The target is an NPCBM/NEW2 domain-containing protein from Streptomyces.

Target sequence: MELDASNGRNAAGDGPPIAFGGTTYPKGLGVHAPSDVAYHLGGRAVRFTSLVGIDDFSAKQSAVGATRAKVYGDDRLLLTTPTLTAATGPVRVDLDVRGVHVLRLVVEDANNRTSFDHTTWALARVTVS

Starting minibinder sequence: RRRVLLFGAHEKRYGSDPPLYAAALSDPDDDDDDDEVTYYLYRMFPTLEEALAYAREKLAEAQ

Backbone model:
């Protein structure tokens, strides 16, 4: 089965490295807009952190890709990023997710252009207490 | 020292996809407190058997 999350391989042998501006990251979730990935945390996590930005796979091909990332906890919008492009670089996300049962990571197309919307959640992780 | 957290997941695309299983790994090189452990979110599998096999493989790779 091939899903958007299947592009979330890390450099430890799961596929090509994820990278922003030439900086590689060993772990992350590579997606492309539109993407909506849900993790059923069941209230066990206290913190979610990640970088999110246009992956070098798209940025090296064209500067036209534009996306917006959103994080929901139990259908409440916790964060929306500015528009992400090759030029903006990645944005750091650091959220309190205490009590969240379902964490959703959403990436939307932010313009009407086709393709080059590969977006990566680098070092996406939850802290469990 | 490496730990794995397993939980349900799903991804919406141009249609419904089956439920998935996420295997999130701690990094032994992260100096987690006794009270908190950090797990990386990136691998999802179509079956629980595959998620468990991945978890066993990664636990066996522990230092």

Every structure and every change in binding described here is a computational prediction, untested by measurement.

The first round introduces p.Thr38Ser/p.Tyr39Trp/p.Tyr42Phe into the binder's third strand. Thr38 lies against target Arg125 and hydrogen-bonds to target Thr127, Tyr39 pairs its backbone with target Val126 and rests on target Val128, and Tyr42 meets target Lys27. Between this variant and the starting design, predicted binding gives a large advantage to the latter, which remains the working design. No reliable complex emerges, so the responsible substitution cannot be identified.

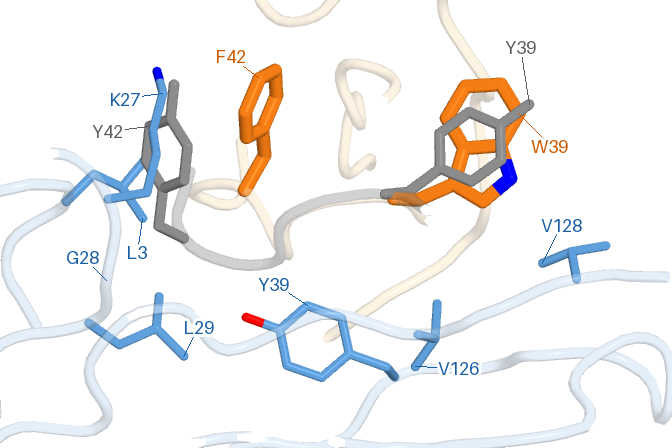
Binder p.Tyr42Phe/p.Tyr39Trp near target Lys27, Val126 and Val128, with old side chains gray, new ones orange and target residues blue. The close-ups each come from a single predicted structure, whose polar contacts are dashed; only those that persist from model to model count as bonds in the text.

The second round, p.Asp17Ser/p.Thr38His/p.Tyr39Val, alters the same threonine and tyrosine, along with an aspartate that has no lasting target contact. With these present, the binder's hold is expected to loosen greatly. The variant finds no dependable placement, perhaps because two neighbours in a pairing strand change shape at once.

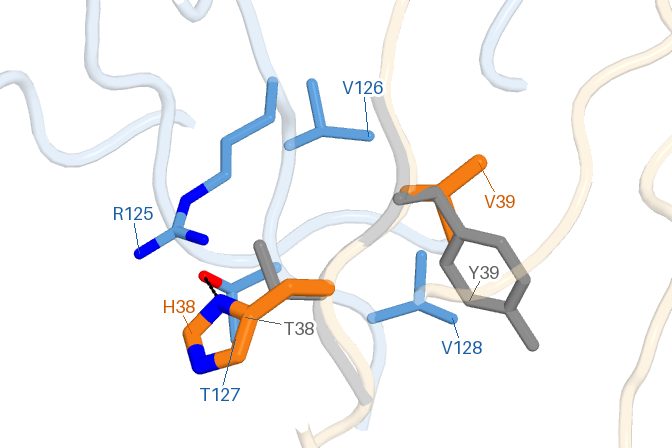
Binder p.Thr38His/p.Tyr39Val beside target Arg125 to Val128.

Next comes p.Glu36Asp/p.Thr38Val/p.Arg43Lys/p.Pro46Ala. Besides Thr38, it affects Glu36, which touches target Thr127 and Ser129, Arg43, which grazes target Asp14, and Pro46, which has no steady partner. Placed in the working design, the set shifts predicted binding unfavorably. Asp36 adds a hydrogen bond to target Ser129, and Lys43 reaches target Leu3. Val38 resembles threonine in shape but lacks the hydroxyl that bonded to target Thr127, and binder Tyr40 loses its hydrogen bond to target Arg125. These losses may outweigh the gains.

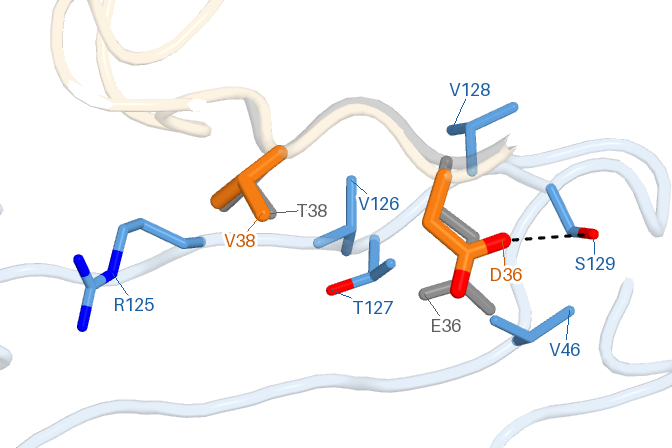
Binder p.Glu36Asp/p.Thr38Val beside target Arg125, Thr127 and Ser129.

The fourth round makes a single substitution, p.Tyr42Glu, at the ring that lies against target Lys27. The predicted result is an improvement, and the variant becomes the working design. Glu42 forms a salt bridge with that lysine and touches target Leu3. Pairing opposite charges probably more than repays both the new proximity to negatively charged target Asp4 and the lost contact between binder Leu41 and target Phe48.

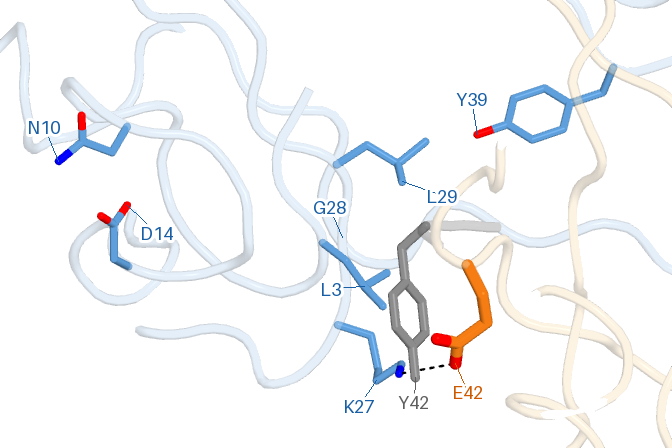
Binder p.Tyr42Glu among target Leu3, Lys27 and Leu29.

In p.His10Phe/p.Tyr39Asp/p.Arg43Tyr, the first strand is also involved: binder His10 pairs its backbone with target Ala38 and hydrogen-bonds to target His40. Binder Tyr39 still covers target Val128, and Arg43 now touches target Leu3. Against the working design, the variant loses on predicted binding, by a wide margin. It has no convincing bound arrangement. An aspartate beside a nonpolar valine is a plausible liability, although its effect is not isolated.

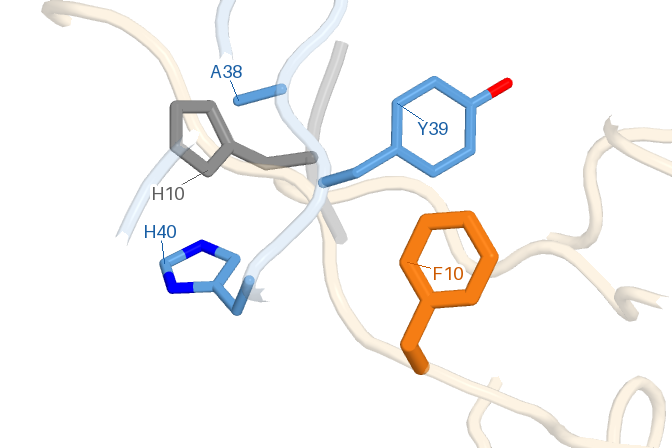
Binder p.His10Phe, overlaid on the working design's pose, near target Ala38, Tyr39 and His40.

The sixth round tests p.Tyr39Arg alone, replacing the binder ring that sits on target Val128. The predicted advantage lies heavily with the working design, and no trustworthy complex is obtained. Arginine can make the same backbone bonds as tyrosine, so the side chain is implicated. A flexible, charged group probably substitutes poorly for a ring on this nonpolar patch, or supports the binder's own fold less well.

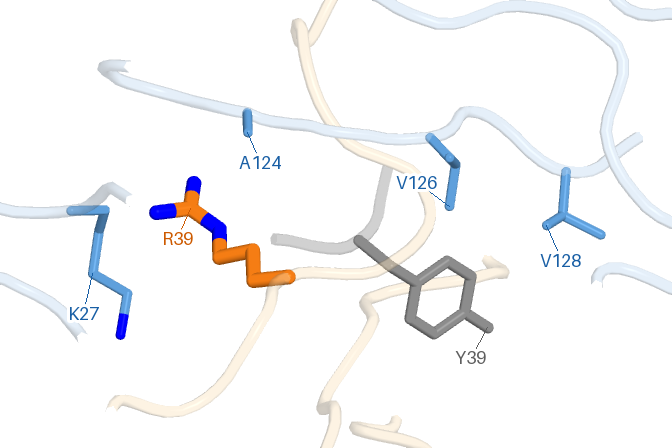
Binder p.Tyr39Arg, overlaid on the working design's pose, near target Val126 and Val128.

The seventh round combines p.Asp35Glu/p.Arg43Asp/p.Met44Leu. Binder Asp35 makes a backbone hydrogen bond to target Ser129, Arg43 touches target Leu3, and Met44 lies against target Met1, Val37 and Tyr39. Provided all three are present, the hold on the target is predicted to tighten, and they are carried forward. Glu35 and Asp43 keep their predecessors' contacts, while Leu44 retains only target Met1. The contacts therefore do not explain the gain.

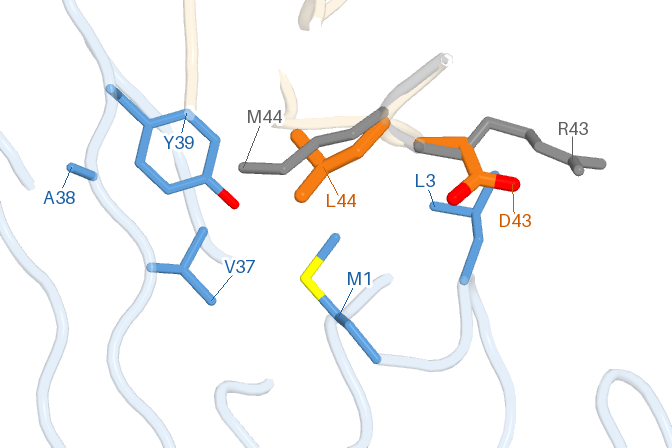
Binder p.Met44Leu/p.Arg43Asp near target Met1, Leu3, Val37 and Tyr39.

The substitutions p.His10Arg/p.Val37Gln/p.Tyr39Glu fall on three residues whose backbones pair with target Ala38, Val128 and Val126, respectively. Introduced into the working design, they move predicted binding sharply in the unfavorable direction. No credible pose remains. A charge at binder position 39 is again a suspect, though either accompanying change could contribute.

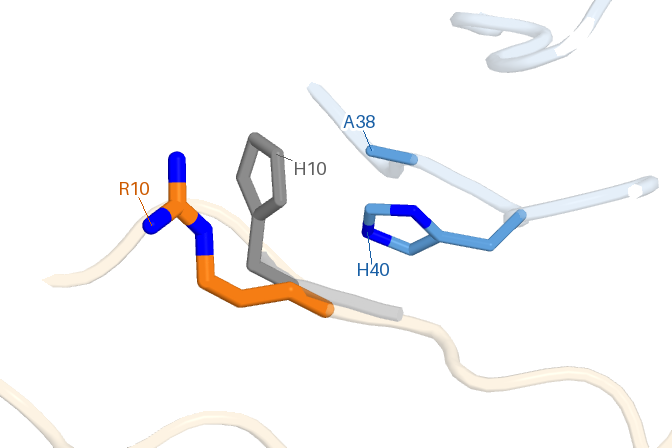
Binder p.His10Arg beside target Ala38 and His40.

The ninth round is p.Leu6Ile/p.Glu42Leu/p.Asp43Val/p.Tyr54Glu. Binder Leu6 has no steady partner, Glu42 holds the salt bridge to target Lys27, Asp43 touches target Leu3, and the helical Tyr54 brushes that same leucine. The computed outcome is a major setback. Val43 lies along target Met1 to Leu3, but Leu42 cannot form the salt bridge and only skims target Leu29 and Tyr39. Binder Phe7 also exchanges target Tyr39 for Val126. Loss of the charge pair is a likely contributor, consistent with the fourth round.

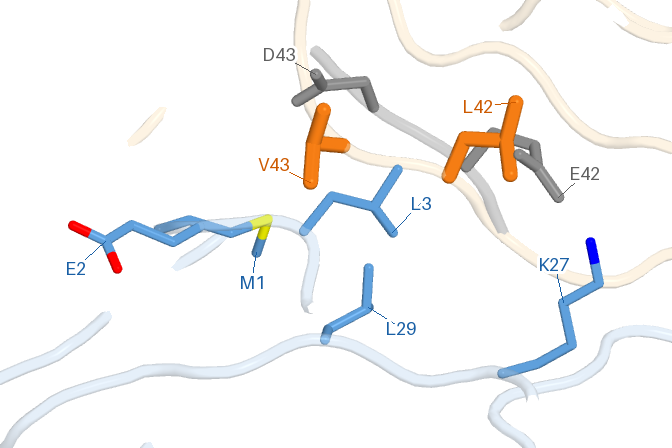
Binder p.Glu42Leu/p.Asp43Val near target Met1, Glu2, Leu3, Lys27 and Leu29.

The tenth round introduces p.Gly8Pro/p.His10Val/p.Glu11Gln/p.Pro18Arg. Binder Gly8 and His10 pair with the backbones of target His40 and Ala38, and His10 also bonds to target His40. Glu11 bonds to the backbone of target Met1 and touches target Val37, while Pro18 has no stable contact. This variant wins on modelled binding and becomes the working design. Pro8 keeps the backbone bond and adds its ring against target His40, Val10 retains only backbone pairing, and Gln11 both bonds to and rests on target Met1. Binder Leu44 regains target Val37. Proline's rigidity and valine's preference for strands may steady this edge, but neither is tested alone.

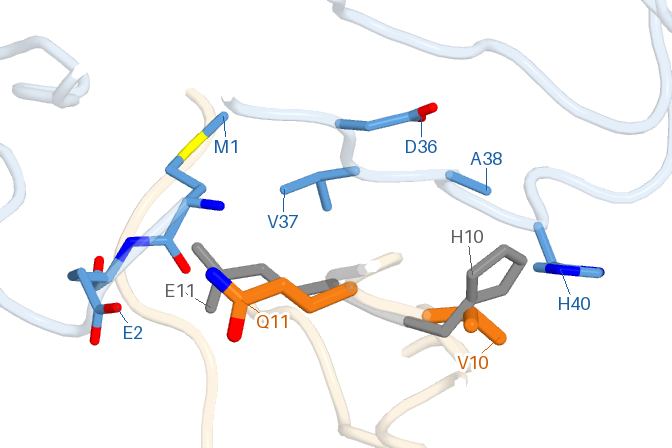
Binder p.His10Val/p.Glu11Gln near target Met1, Val37, Ala38 and His40.

With p.Pro8Ile/p.Tyr39Trp/p.Leu41Phe, three binder side chains grow. Pro8 rests on target His40 and Tyr39 on target Val128, while Leu41 sits among target Leu29, Tyr39, Ala124 and Val126. The comparison of predicted binding strongly favors the working design. Ile8 and Trp39 preserve the earlier contacts, and Phe41 trades target Leu29 for Phe48. Binder Thr38 loses its hydrogen bond to target Thr127, suggesting that the added bulk may displace the strand.

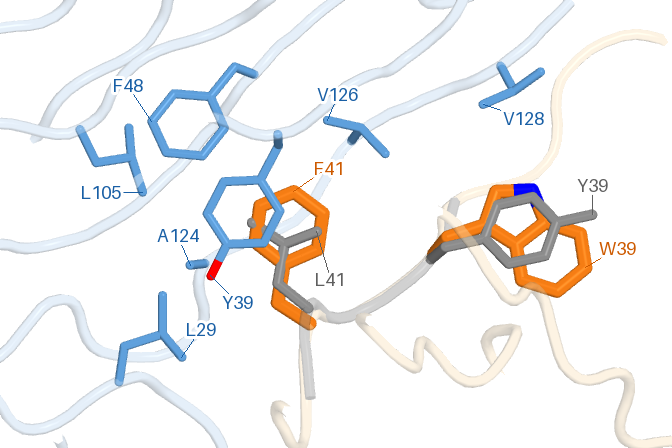
Binder p.Leu41Phe/p.Tyr39Trp among target Leu29, Tyr39, Phe48, Val126 and Val128.

The twelfth round, p.Leu5Asn/p.Phe7Leu/p.Ala9Phe/p.Lys12Ile, concerns the first strand. Binder Leu5 grazes target Val128, Phe7 lies against target Tyr39, His40 and Leu41, Ala9 skims target Ala38 to His40, and Lys12 pairs with target Asp36. Given these substitutions, the binder's grip is expected to weaken severely. The complex cannot be modelled with confidence. Removing the ring at position 7 or crowding position 9 could each disturb the fit.

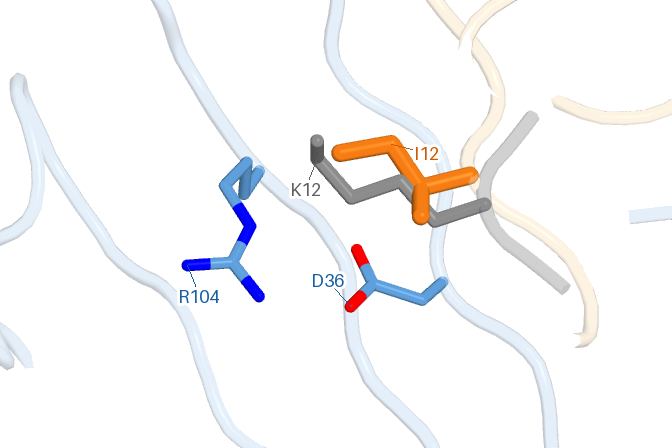
Binder p.Lys12Ile, overlaid on the working design's pose, near target Asp36 and Arg104.

In p.Pro8Asp/p.Val10Lys/p.Val37Met/p.Leu41Phe, the replaced residues pair with the backbones of target His40, Ala38, Val128 and Ala124, respectively, with Leu41 also occupying its nonpolar site. In the working design, they shift computed binding for the worse. All those backbone bonds survive, and Phe41 reaches target Phe48 while its side chain leaves target Ala124. The contacts offer little explanation, although replacing two strand-favoring valines may carry a cost.

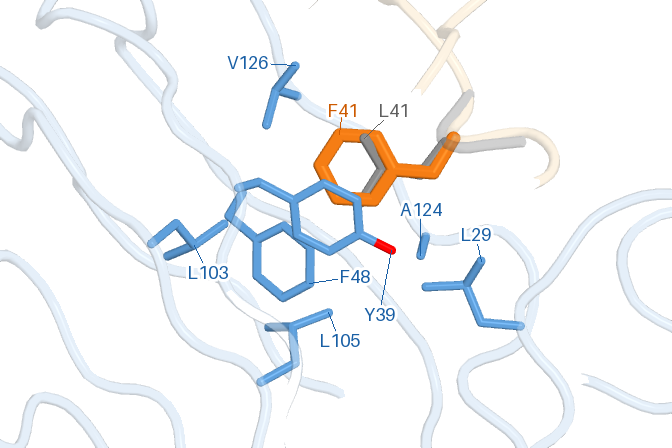
Binder p.Leu41Phe among target Leu29, Tyr39, Phe48 and Val126.

The fourteenth round isolates p.Tyr40Val, at a binder ring spanning target Lys27, Leu123 and Arg125. The prediction is a setback. Val40 still meets the lysine and arginine but falls short of the leucine, and binder Lys58 now approaches the like-charged target Lys27. Reduced coverage and this repulsion may together account for the decline.

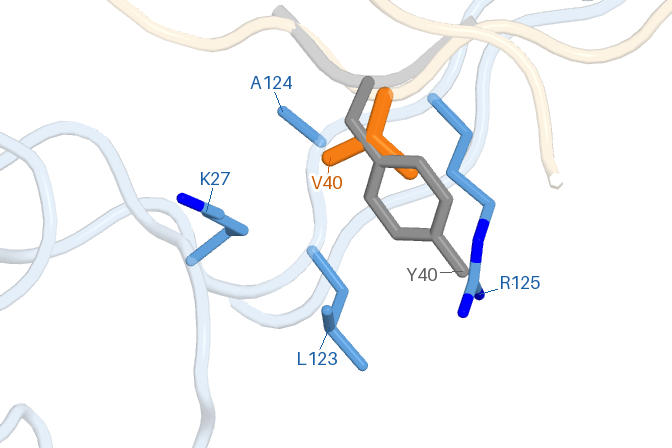
Binder p.Tyr40Val beside target Lys27, Leu123 and Arg125.

The following round makes p.Pro8Leu/p.Gln11Arg/p.Lys12Asp/p.Leu41Ile. Binder Pro8, Gln11 and Lys12 engage target His40, Met1 and Asp36, respectively, and Leu41 lies in the site bordered by target Leu29. Against the working design, the variant is predicted to bind less well. Leu8 and Asp12 lose their backbone bonds, Arg11 pairs with target Ala38, and Ile41 exchanges target Leu29 for Phe48. The first strand appears to slip, perhaps partly because Asp12 is repelled by target Asp36.

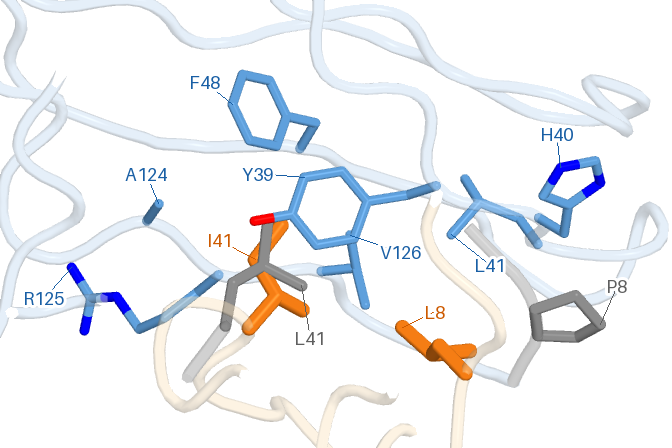
Binder p.Leu41Ile/p.Pro8Leu near target Tyr39, His40, Phe48 and Val126.

The sixteenth round introduces p.Glu35Gly/p.Tyr39Phe/p.Tyr40Gly. Binder Glu35 now only brushes target Val128 and Ser129, Tyr39 covers target Val128, and Tyr40 spans target Lys27, Leu123 and Arg125. Predicted binding is roughly tied, and the working design is retained. Phe39 reproduces tyrosine's contacts, suggesting that the hydroxyl is dispensable. Gly40 gives up nearly all contact, but binder Leu41 gains target Phe48, Arg125 and a backbone bond to target Tyr39 while losing target Leu29. This rearrangement may compensate, although it is unclear why this set fares better than Val40 alone.

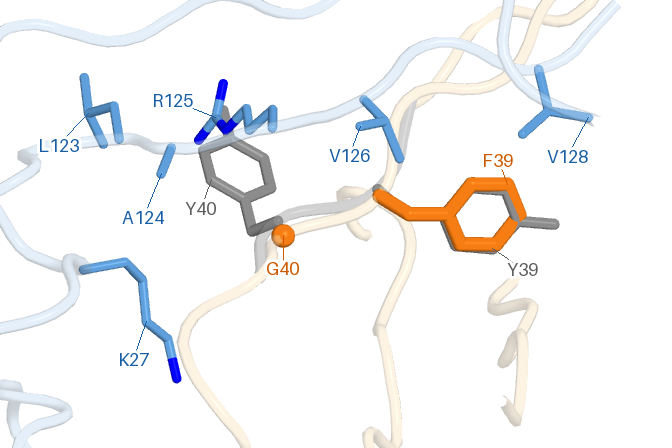
Binder p.Tyr39Phe/p.Tyr40Gly near target Lys27, Arg125, Val126 and Val128.

The best design overall is that of the tenth round, which accumulates p.Tyr42Glu, p.Asp35Glu/p.Arg43Asp/p.Met44Leu and p.Gly8Pro/p.His10Val/p.Glu11Gln/p.Pro18Arg. It is predicted to bind far better than the starting design, with a confidently modelled interface.

Final sequence: RRRVLLFPAVQKRYGSDRPLYAAALSDPDDDDDDEEVTYYLEDLFPTLEEALAYAREKLAEAQ

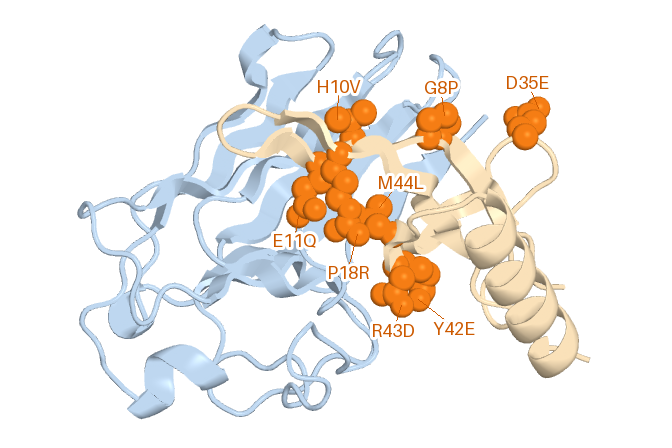
The final complex, with the target pale blue, the binder pale orange and side chains that differ from the start as orange spheres.

For this target, the predictions favor a binder that pairs with two strand edges: binder positions 8, 10 and 12 against target His40, Ala38 and Asp36, and binder positions 37, 39 and 41 against target Val128, Val126 and Ala124. The clearest side-chain preferences are glutamate at 42, opposite target Lys27, and tyrosine or possibly phenylalanine at 39, over target Val128. Tyrosine is preferred to valine at 40, although a ring there is not always required.

Less certainly, since the evidence comes from combined substitutions, the models favor phenylalanine at binder position 7 and leucine at 41 against target Tyr39, threonine at 38 for its bond to target Thr127, and proline, valine, glutamine and lysine at 8, 10, 11 and 12. They argue against a charge at 39, added bulk at 39 and 41, an acid facing target Asp36, and a nonpolar replacement for the salt bridge.